Nanobody mutations against a Breoghania 10 kDa chaperonin

The target, the 10 kDa chaperonin from Breoghania: MAEKKIRIMSPRGLIIPKQIAGTEKDLCVEPHKPVSVPESYGRSLIENRFAVAYGAAGKSAEPQAATGETTG

The starting nanobody, numbered sequentially along its chain: QVQLVESGGGLVQAGGSLRLSCAASRRTFHPYPMAWFRQAPGKEREFVAKINWYDGSTTYGDSVKGRFTISRDNAEYLVYLQMDSLKPEDTAVYYCAATPFPYSKYRAEDYAYWGQGTQVTVSS

Co-folded model of the target and the binder:
């Protein structure tokens, strides 16, 4: 099965390696902007509190703004 | 589990030079910004230098600007810190660190991954 993607967001932005993004160049995602990444990659960032899941259905316009309180 | 490994530390006389290396394991292959921090006994960790993997831009702490140069080998995930005109005040344990955040500059809290450190001692 091909790996599913999930949407994530970080209030501090994210660098997504091109190998992960499937793009020609590495992605620099602006703060608070959602991005779709492979599920395993995104879950690792969420577990480390570097990102939060971004709502996929209906409410993505009001993200929790990383209320998970990323430090630093 | 080993993420980052520093090497190249040692004893050097004031005015001398030393080059530190930081190697990343395969598990930390992600191309994030990497930085050097240092900590002298009884002091807080101090930002030394950062290199953005993405675009190669560099940032230096005021106390080392003009004397230290950070560089990288992207293919090998090696980051170097060339330290010139060393002073006794540069004596510290030097740490390599990495972060997935594009705007992190100087706070240790912004860095997710850390090496074990390498001792640099500058004799007067």
């Amino acid at each position: 099965m091909a790996e599913k993607k999930i949407r994530i967001m970080s209030p501090r932005g994210l660098i997504i390696p091109k190998q992960i993004a499937g793009t020609e160049k590495d992605l620099c995602v602006e703060p608070h902007k959602p991005v779709s990444v492979p599920e395993s990659y995104g879950r690792s960032l969420i577990e480390n509190r570097f990102a939060v899941a971004y709502g996929a259905a209906g409410k993505s316009a009001e993200p929790q703004a990383a209320t998970g309180e990323t430090t630093g | 589990q080993v993420q980052l490994v520093e090497s190249g530390g040692g004893l050097v006389q004031a005015g001398g030079s030393l080059r530190l290396s930081c190697a990343a394991s395969r598990r930390t292959f992600h191309p994030y910004p990497m930085a050097w921090f240092r900590q002298a006994p009884g002091k807080e960790r101090e930002f030394v230098a950062k290199i953005n993997w993405y675009d190669g831009s560099t940032t230096y702490g005021d106390s080392v600007k003009g004397r230290f140069t950070i560089s990288r080998d992207n293919a090998e995930y090696l980051v170097y810190l060339q330290m010139d005109s060393l002073k006794p005040e540069d004596t510290a344990v030097y740490y390599c660190a990495a972060t997935p955040f594009p705007y992190s500059k100087y706070r240790a809290e912004d860095y997710a991954y850390w090496g074990q450190g390498t001792q640099v001692t500058v004799s007067s």

Every structure and every effect on binding described here is a computed estimate, and none has been measured.

Trial 1. What does F101N, in the nanobody's CDR3, do to the starting design?

Result: The mutation is computed to be unfavorable. It trades an aromatic ring for a small polar amide, but neither version takes up a reliable position on the target, so the loss cannot be traced to a contact. The starting design remains the incumbent, the best design so far.

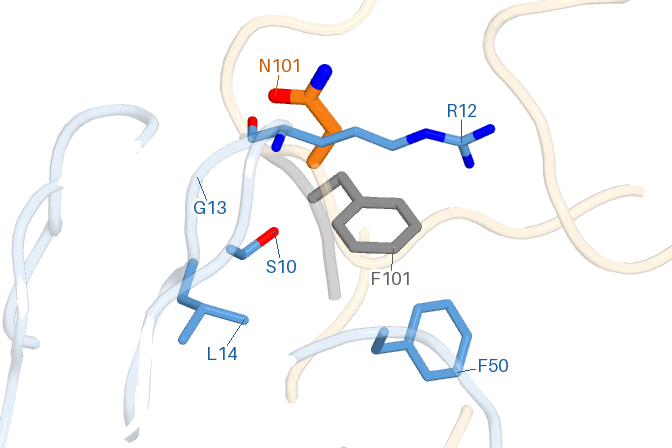
F101N near target Arg12, Leu14 and Phe50, with the old side chain in gray, the new one in orange and the target's residues in blue. Dashes in these pictures mark polar contacts in a single prediction; the description keeps to bonds found in a majority of the models.

Trial 2. How does P102M, one step further along CDR3, compare?

Result: It scores about level with the incumbent and is not kept. Methionine frees the backbone from proline's ring and adds a flexible, greasy side chain, yet the binding mode stays uncertain.

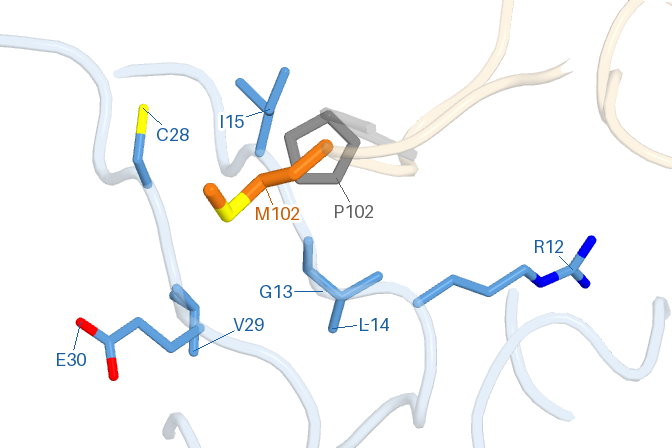
P102M with target Arg12 to Ile15 and Cys28 to Glu30.

Trial 3. What happens with Y103F, also in CDR3?

Result: The prediction hardly moves, and Tyr103 stays. Only a hydroxyl is removed. With no dependable complex before or after, this says little about whether that group could be useful.

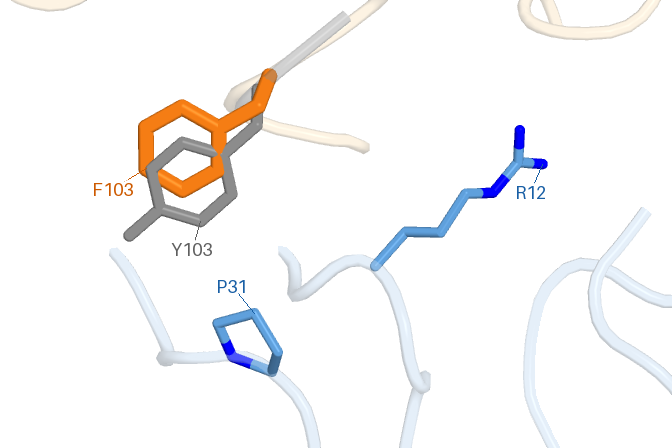
Y103F beside the target's Arg12 and Pro31.

Trial 4. What comes of pairing P31W in CDR1 with F101D in CDR3?

Result: The pair scores below the incumbent and is dropped. One mutation adds a bulky ring, while the other replaces a ring with a short acid. The placement of the nanobody is still unresolved, and the two effects cannot be separated.

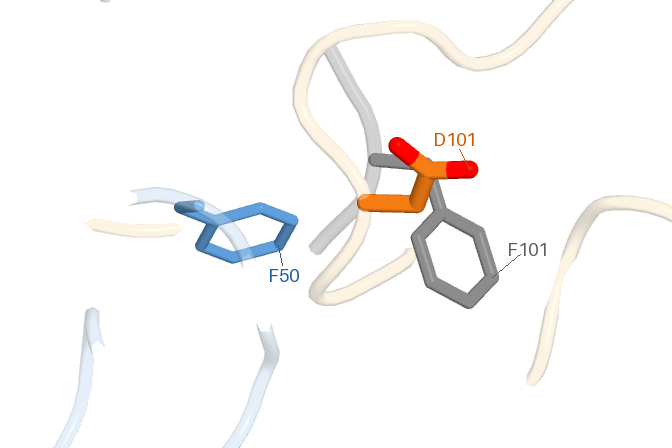
F101D near target Phe50, with the old binder laid onto the new pose.

Trial 5. How does Y113T, at the end of CDR3, fare?

Result: This change is computed to be unfavorable, so Tyr113 is retained. There are no trustworthy contacts to explain why. A tyrosine here may help support the base of the loop, a job that the smaller threonine could do less well.

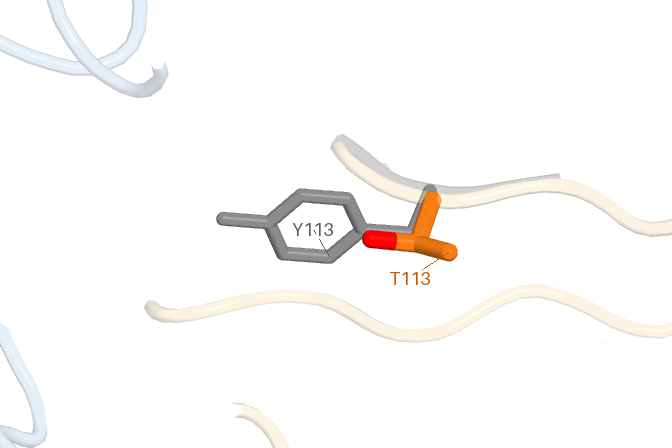
Y113T, with the old binder laid onto the new pose and no target residue close enough to draw.

Trial 6. What is the effect of P102Y in CDR3?

Result: It is computed to be roughly neutral, and the incumbent stands. Like methionine, tyrosine leaves the nanobody without a settled position. Extra bulk at 102 does not seem sufficient to anchor the loop.

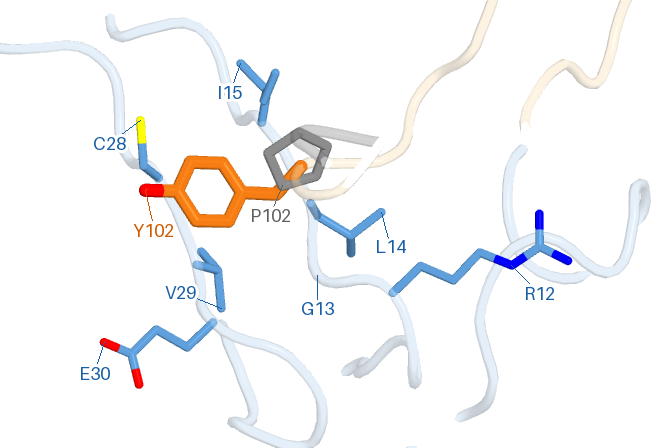
P102Y with target Arg12 to Ile15 and Cys28 to Glu30.

Trial 7. Where does P100S, near the start of CDR3, leave the design?

Result: The variant scores below the incumbent and is set aside. Serine is more flexible and more polar than proline, so it may loosen the loop or remove useful nonpolar surface. Neither complex is defined well enough to tell.

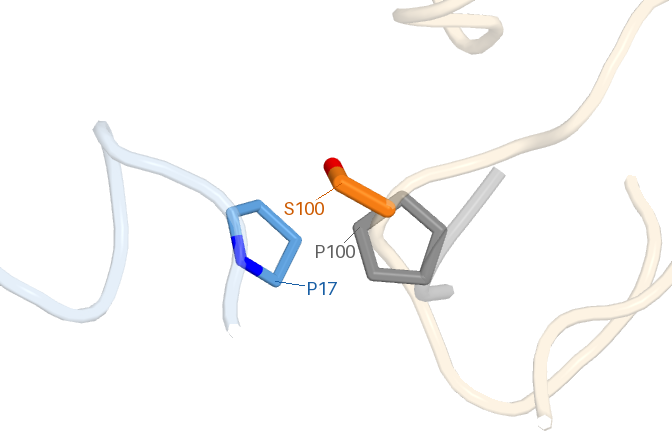
P100S near target Pro17, with the old binder laid onto the new pose.

Trial 8. What do P102R and E109Y, both in CDR3, do together?

Result: The pair is computed to be favorable and becomes the incumbent. For the first time, the nanobody has a well-defined place on the target. The backbone of its Arg102 hydrogen-bonds to the backbone of target Arg12 and Gly13. The residue also lies against target Gly13, Leu14 and Cys28, hydrogen-bonds to the Cys28 backbone and forms a salt bridge with Glu30. The nanobody's Tyr109 only grazes target Arg12.

Arginine appears to suit this site because its long stem can cover nonpolar surface while its charged tip reaches an acid. Methionine and tyrosine offer no such charge. The contacts point to Arg102 as the likelier cause of the gain, although neither mutation is tried alone.

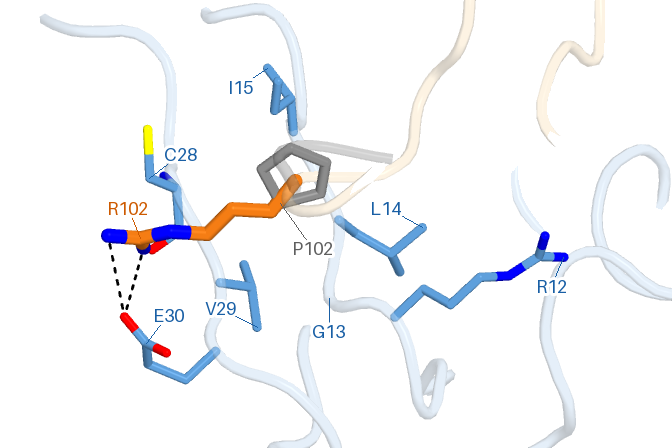
P102R with target Arg12, Gly13, Leu14, Cys28 and Glu30.

Trial 9. How does the new incumbent respond to P33S in CDR1?

Result: The variant scores far below it, and Pro33 stays. In the incumbent, this proline rests against target Ile15; with serine, the complex is no longer placed with confidence. The drop may reflect the loss of nonpolar contact, the loss of proline's hold on the loop's shape, or both.

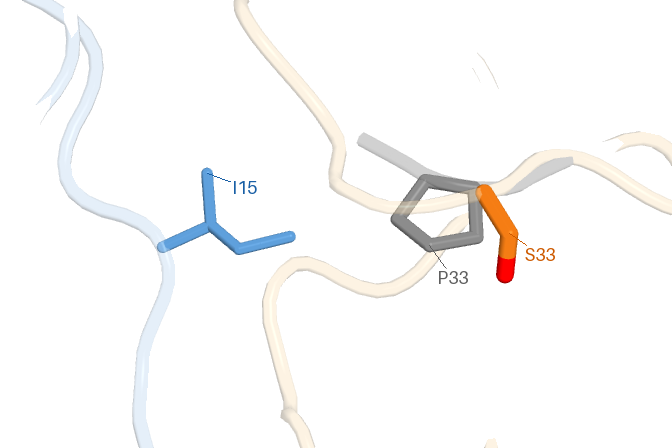
P33S beside target Ile15, with the variant laid onto the earlier design's pose.

Trial 10. What about P31V, in the same loop?

Result: It is computed to be unfavorable and is not adopted. The nanobody's Pro31 sits against target Ile15, Pro17 and Asp26, and the valine variant has no clear binding mode. Since valine is also small and nonpolar, the particular shape or rigidity of proline probably matters here.

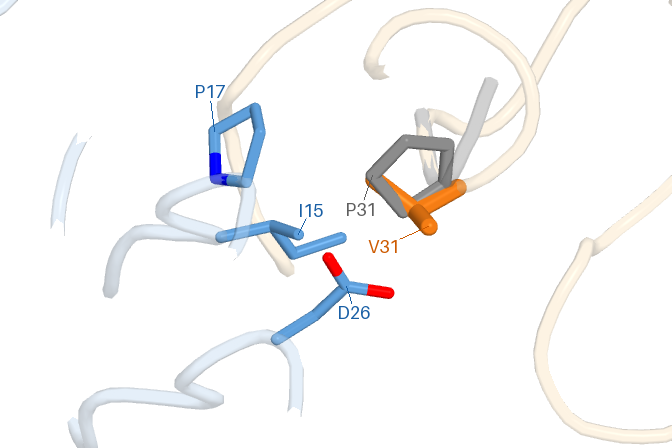
P31V among target Ile15, Pro17 and Asp26, with the variant laid onto the earlier design's pose.

Trial 11. What follows from F101A in CDR3?

Result: Alanine scores below the incumbent, which keeps Phe101. That ring contacts target Arg12, Leu14 and Phe50, and cutting it back to a methyl group leaves the docking uncertain. The site seems to need a large ring to cover it, which would also fit the earlier loss with asparagine.

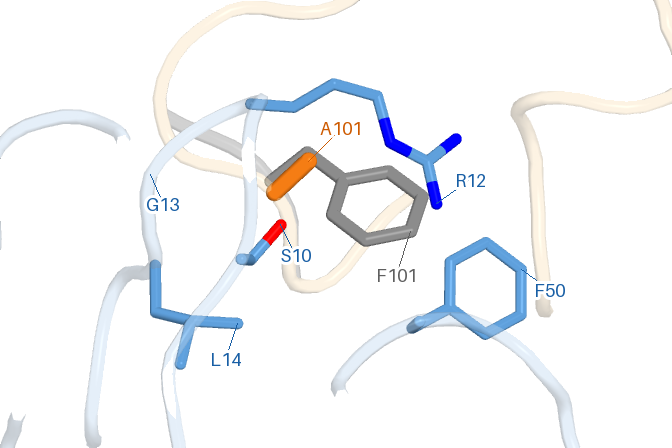
F101A with target Arg12, Leu14 and Phe50.

Trial 12. How do Y32W in CDR1 and P100V in CDR3 fare as a pair?

Result: They score about the same as the incumbent and are not carried forward. The nanobody's Tyr32 lies on target Ile15 and Pro17 and hydrogen-bonds to Tyr41. Tryptophan keeps that packing and extends it to Ile20 and Tyr41, while its hydrogen bond goes to the Ile15 backbone instead.

At nanobody position 100, valine preserves proline's backbone hydrogen bond with target Ile15 and adds contact with Leu45 and Phe50. Elsewhere, the nanobody's Lys105 meets target Arg12, and its Phe101 loses touch with Leu14. The patch accommodates these nonpolar replacements, but the added contact brings no net predicted gain, and one mutation could be offsetting the other.

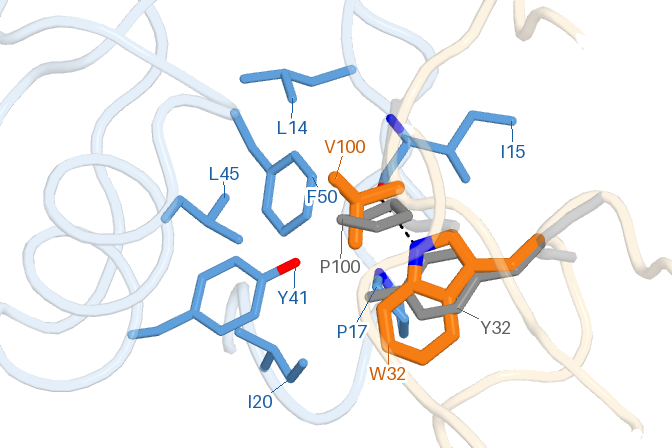
P100V and Y32W with target Ile15, Pro17, Ile20, Tyr41, Leu45 and Phe50, the old binder laid onto the new pose.

Trial 13. What does F101E do in CDR3?

Result: The mutation is computed to be strongly unfavorable and is discarded. Phenylalanine's contacts with target Arg12, Leu14 and Phe50 give way to an ill-defined complex. An acid might seem a natural partner for Arg12, but glutamate removes the ring and would put a charge beside nonpolar side chains, where shedding water is costly.

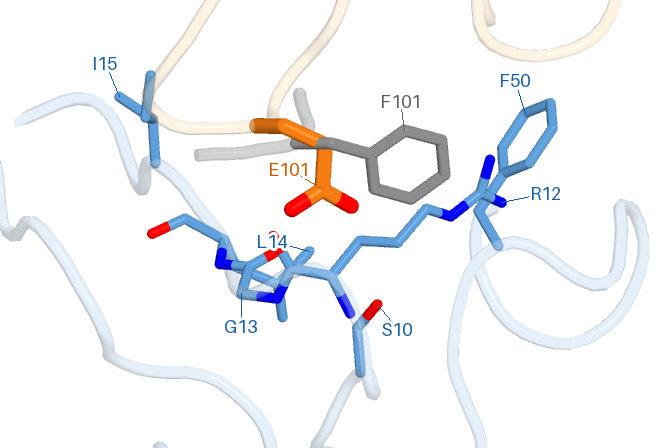
F101E near target Arg12, Leu14 and Phe50, with the variant laid onto the earlier design's pose.

Trial 14. What is the outcome of Y54W in CDR2 combined with D110G in CDR3?

Result: This combination scores far below the incumbent, so neither mutation is kept. Beforehand, the nanobody's Tyr54 touches target Cys28 and its Asp110 forms a salt bridge with target Arg12. Afterward, no binding mode can be trusted. Glycine cannot make that bridge and may slacken the loop, while tryptophan may crowd its site; either could be responsible.

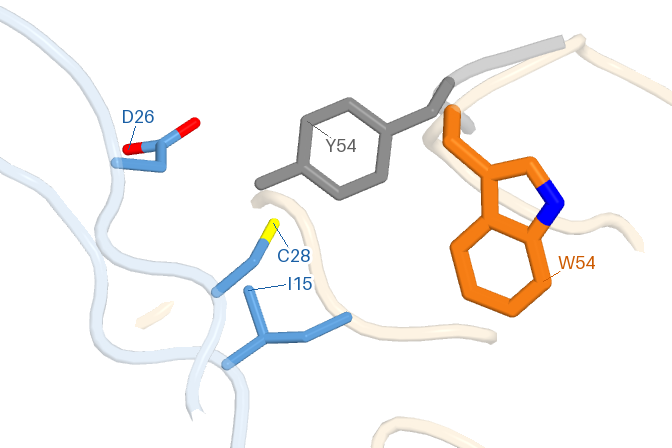
Y54W near target Ile15, Asp26 and Cys28.

Trial 15. What happens when CDR1 takes both T28V and P31A?

Result: The two are computed to be highly unfavorable together, and the incumbent is unchanged. Its Thr28 lies against target Pro17 and Gln19, and its Pro31 against Ile15, Pro17 and Asp26. The variant loses its defined placement. Removing Pro31 is a plausible cause, given the trial with valine there, but the missing hydroxyl of Thr28 may contribute too.

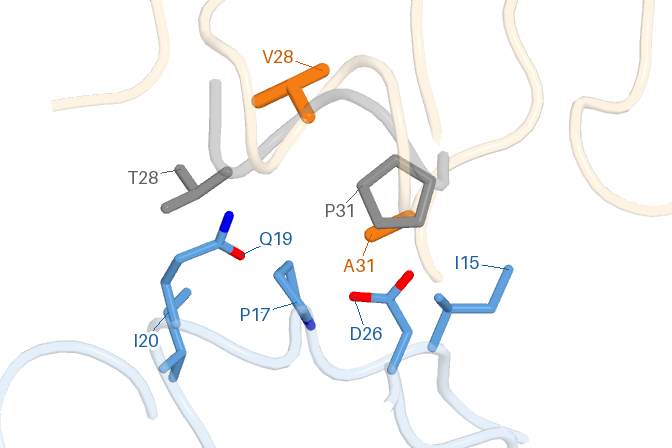
P31A and T28V with target Ile15, Pro17, Gln19 and Asp26, the variant laid onto the earlier design's pose.

Trial 16. How does D110E in CDR3 compare?

Result: It makes little computed difference, and Asp110 stays. Glutamate is one carbon longer and keeps the salt bridge with target Arg12, though the nanobody's Phe101 slips out of contact with target Leu14. The two flexible charged side chains can apparently absorb the change in length.

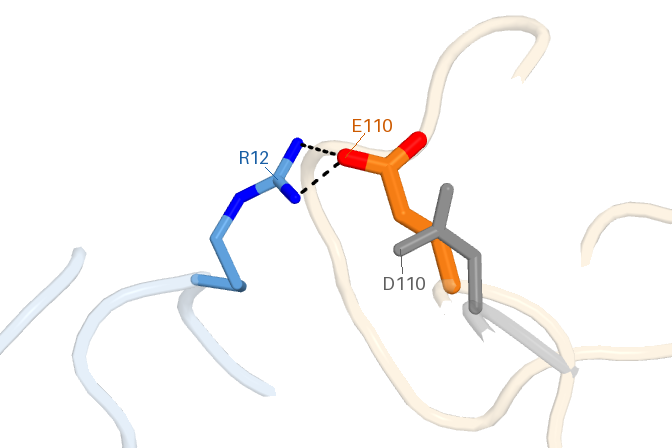
D110E beside target Arg12.

Trial 17. What does F101Y bring to CDR3?

Result: It scores far above the incumbent and takes its place. Like phenylalanine, Tyr101 rests on target Arg12 and Phe50, but it touches Ser10 in place of Leu14. Around it, the nanobody's Pro100 gains contact with target Phe50 and its Arg102 with Ile15, while its Pro33 leaves Ile15. The nanobody's Arg107 also comes near target Arg12, a potentially repulsive pairing.

Tyrosine retains the ring that asparagine, aspartate, alanine and glutamate lack, and its hydroxyl may suit the polar edge of the site near Ser10. No hydrogen bond from that group is seen, however, so the gain may come partly from a better seating of the whole loop.

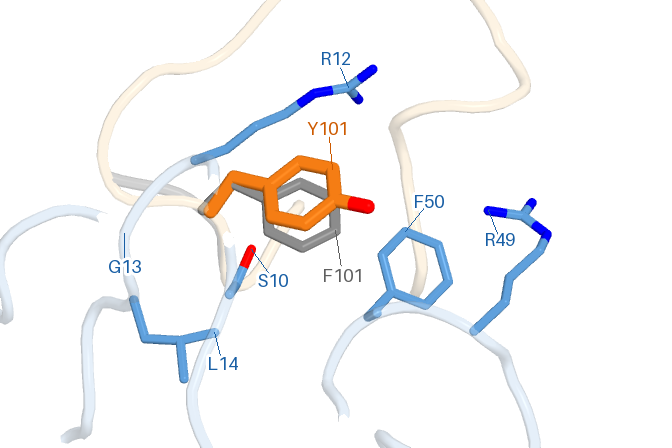
F101Y with target Ser10, Arg12, Leu14 and Phe50.

Trial 18. What is the effect of S104A, in the middle of CDR3?

Result: The mutation is computed to be favorable, and this variant is now the incumbent. Neither serine nor alanine makes a lasting contact with the target, so the effect is probably indirect. The nanobody's Arg107 is no longer close to target Arg12, which suggests that a small adjustment of the loop eases repulsion between the two positive charges.

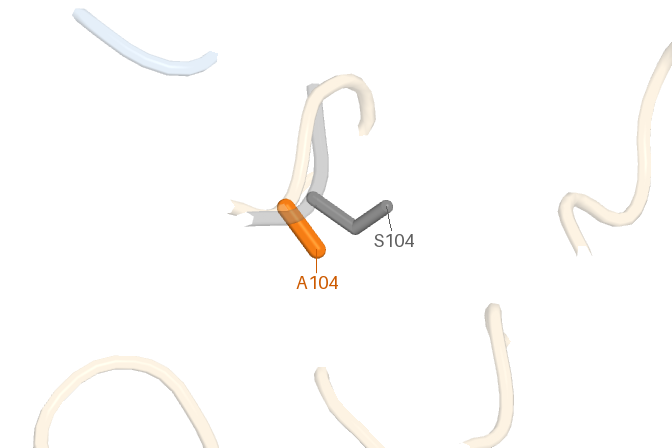
S104A, with the old binder laid onto the new pose and no target residue close enough to draw.

Trial 19. How does Y109D in CDR3 fare?

Result: It scores about even with the incumbent, and Tyr109 remains. In this design, the tyrosine lies against target Arg49 and hydrogen-bonds to it through its own backbone. Aspartate keeps the hydrogen bond and loses the packing, without forming a salt bridge. The ring therefore seems dispensable, which adds indirect support for Arg102 as the main source of the gain in trial 8.

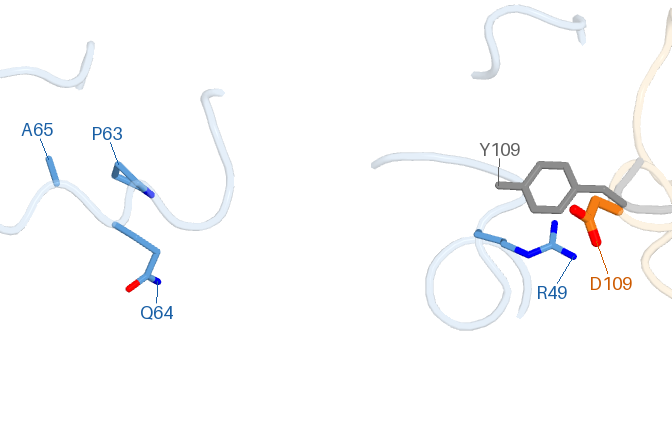
Y109D near target Arg49 and Gln64.

The best design overall is the one from trial 18, carrying F101Y, P102R, S104A and E109Y. It scores far above the starting nanobody, although its predicted interface is only moderately certain.

Its sequence: QVQLVESGGGLVQAGGSLRLSCAASRRTFHPYPMAWFRQAPGKEREFVAKINWYDGSTTYGDSVKGRFTISRDNAEYLVYLQMDSLKPEDTAVYYCAATPYRYAKYRAYDYAYWGQGTQVTVSS

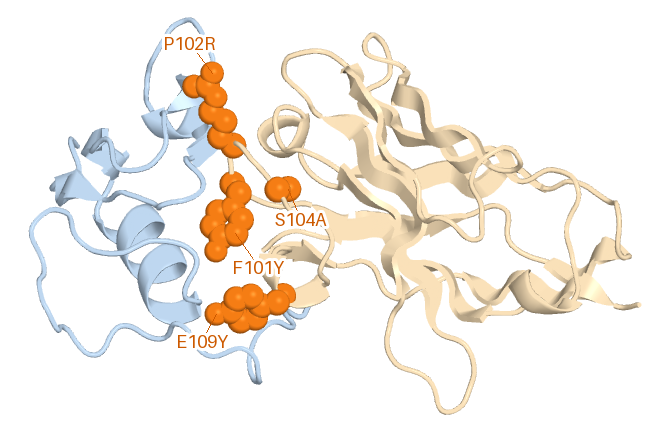
The whole final complex, with the target in pale blue, the binder in pale orange and the side chains that differ from the start as orange spheres.

What does this target want from a binder? The predictions favor a CDR3 that runs along target Arg12 to Ile15, held by backbone hydrogen bonds from nanobody positions 100, 102 and 103. They favor an aromatic ring at 101, with tyrosine well ahead of phenylalanine, against target Ser10, Arg12 and Phe50. At 102 the best design has arginine, whose length and charge let it cross target Leu14 and Cys28 and pair with Glu30. Either acid at 110 can pair with target Arg12, and a nonpolar residue at 100 covers Leu45 and Phe50. Alanine is preferred to serine at 104, while 109 accepts tyrosine or aspartate.

In CDR1, the predictions favor keeping prolines at 31 and 33, with an aromatic residue at 32. Nanobody Pro31 and Tyr32 cover target Ile15 and Pro17, with Thr28 alongside, and Trp53 of CDR2 rests on target Cys28.

The computed outcomes argue against small or acidic residues at 101 and against replacing either CDR1 proline. More tentatively, they discourage serine at 100, threonine at 113, removing the acid at 110 and bringing a positive charge close to target Arg12.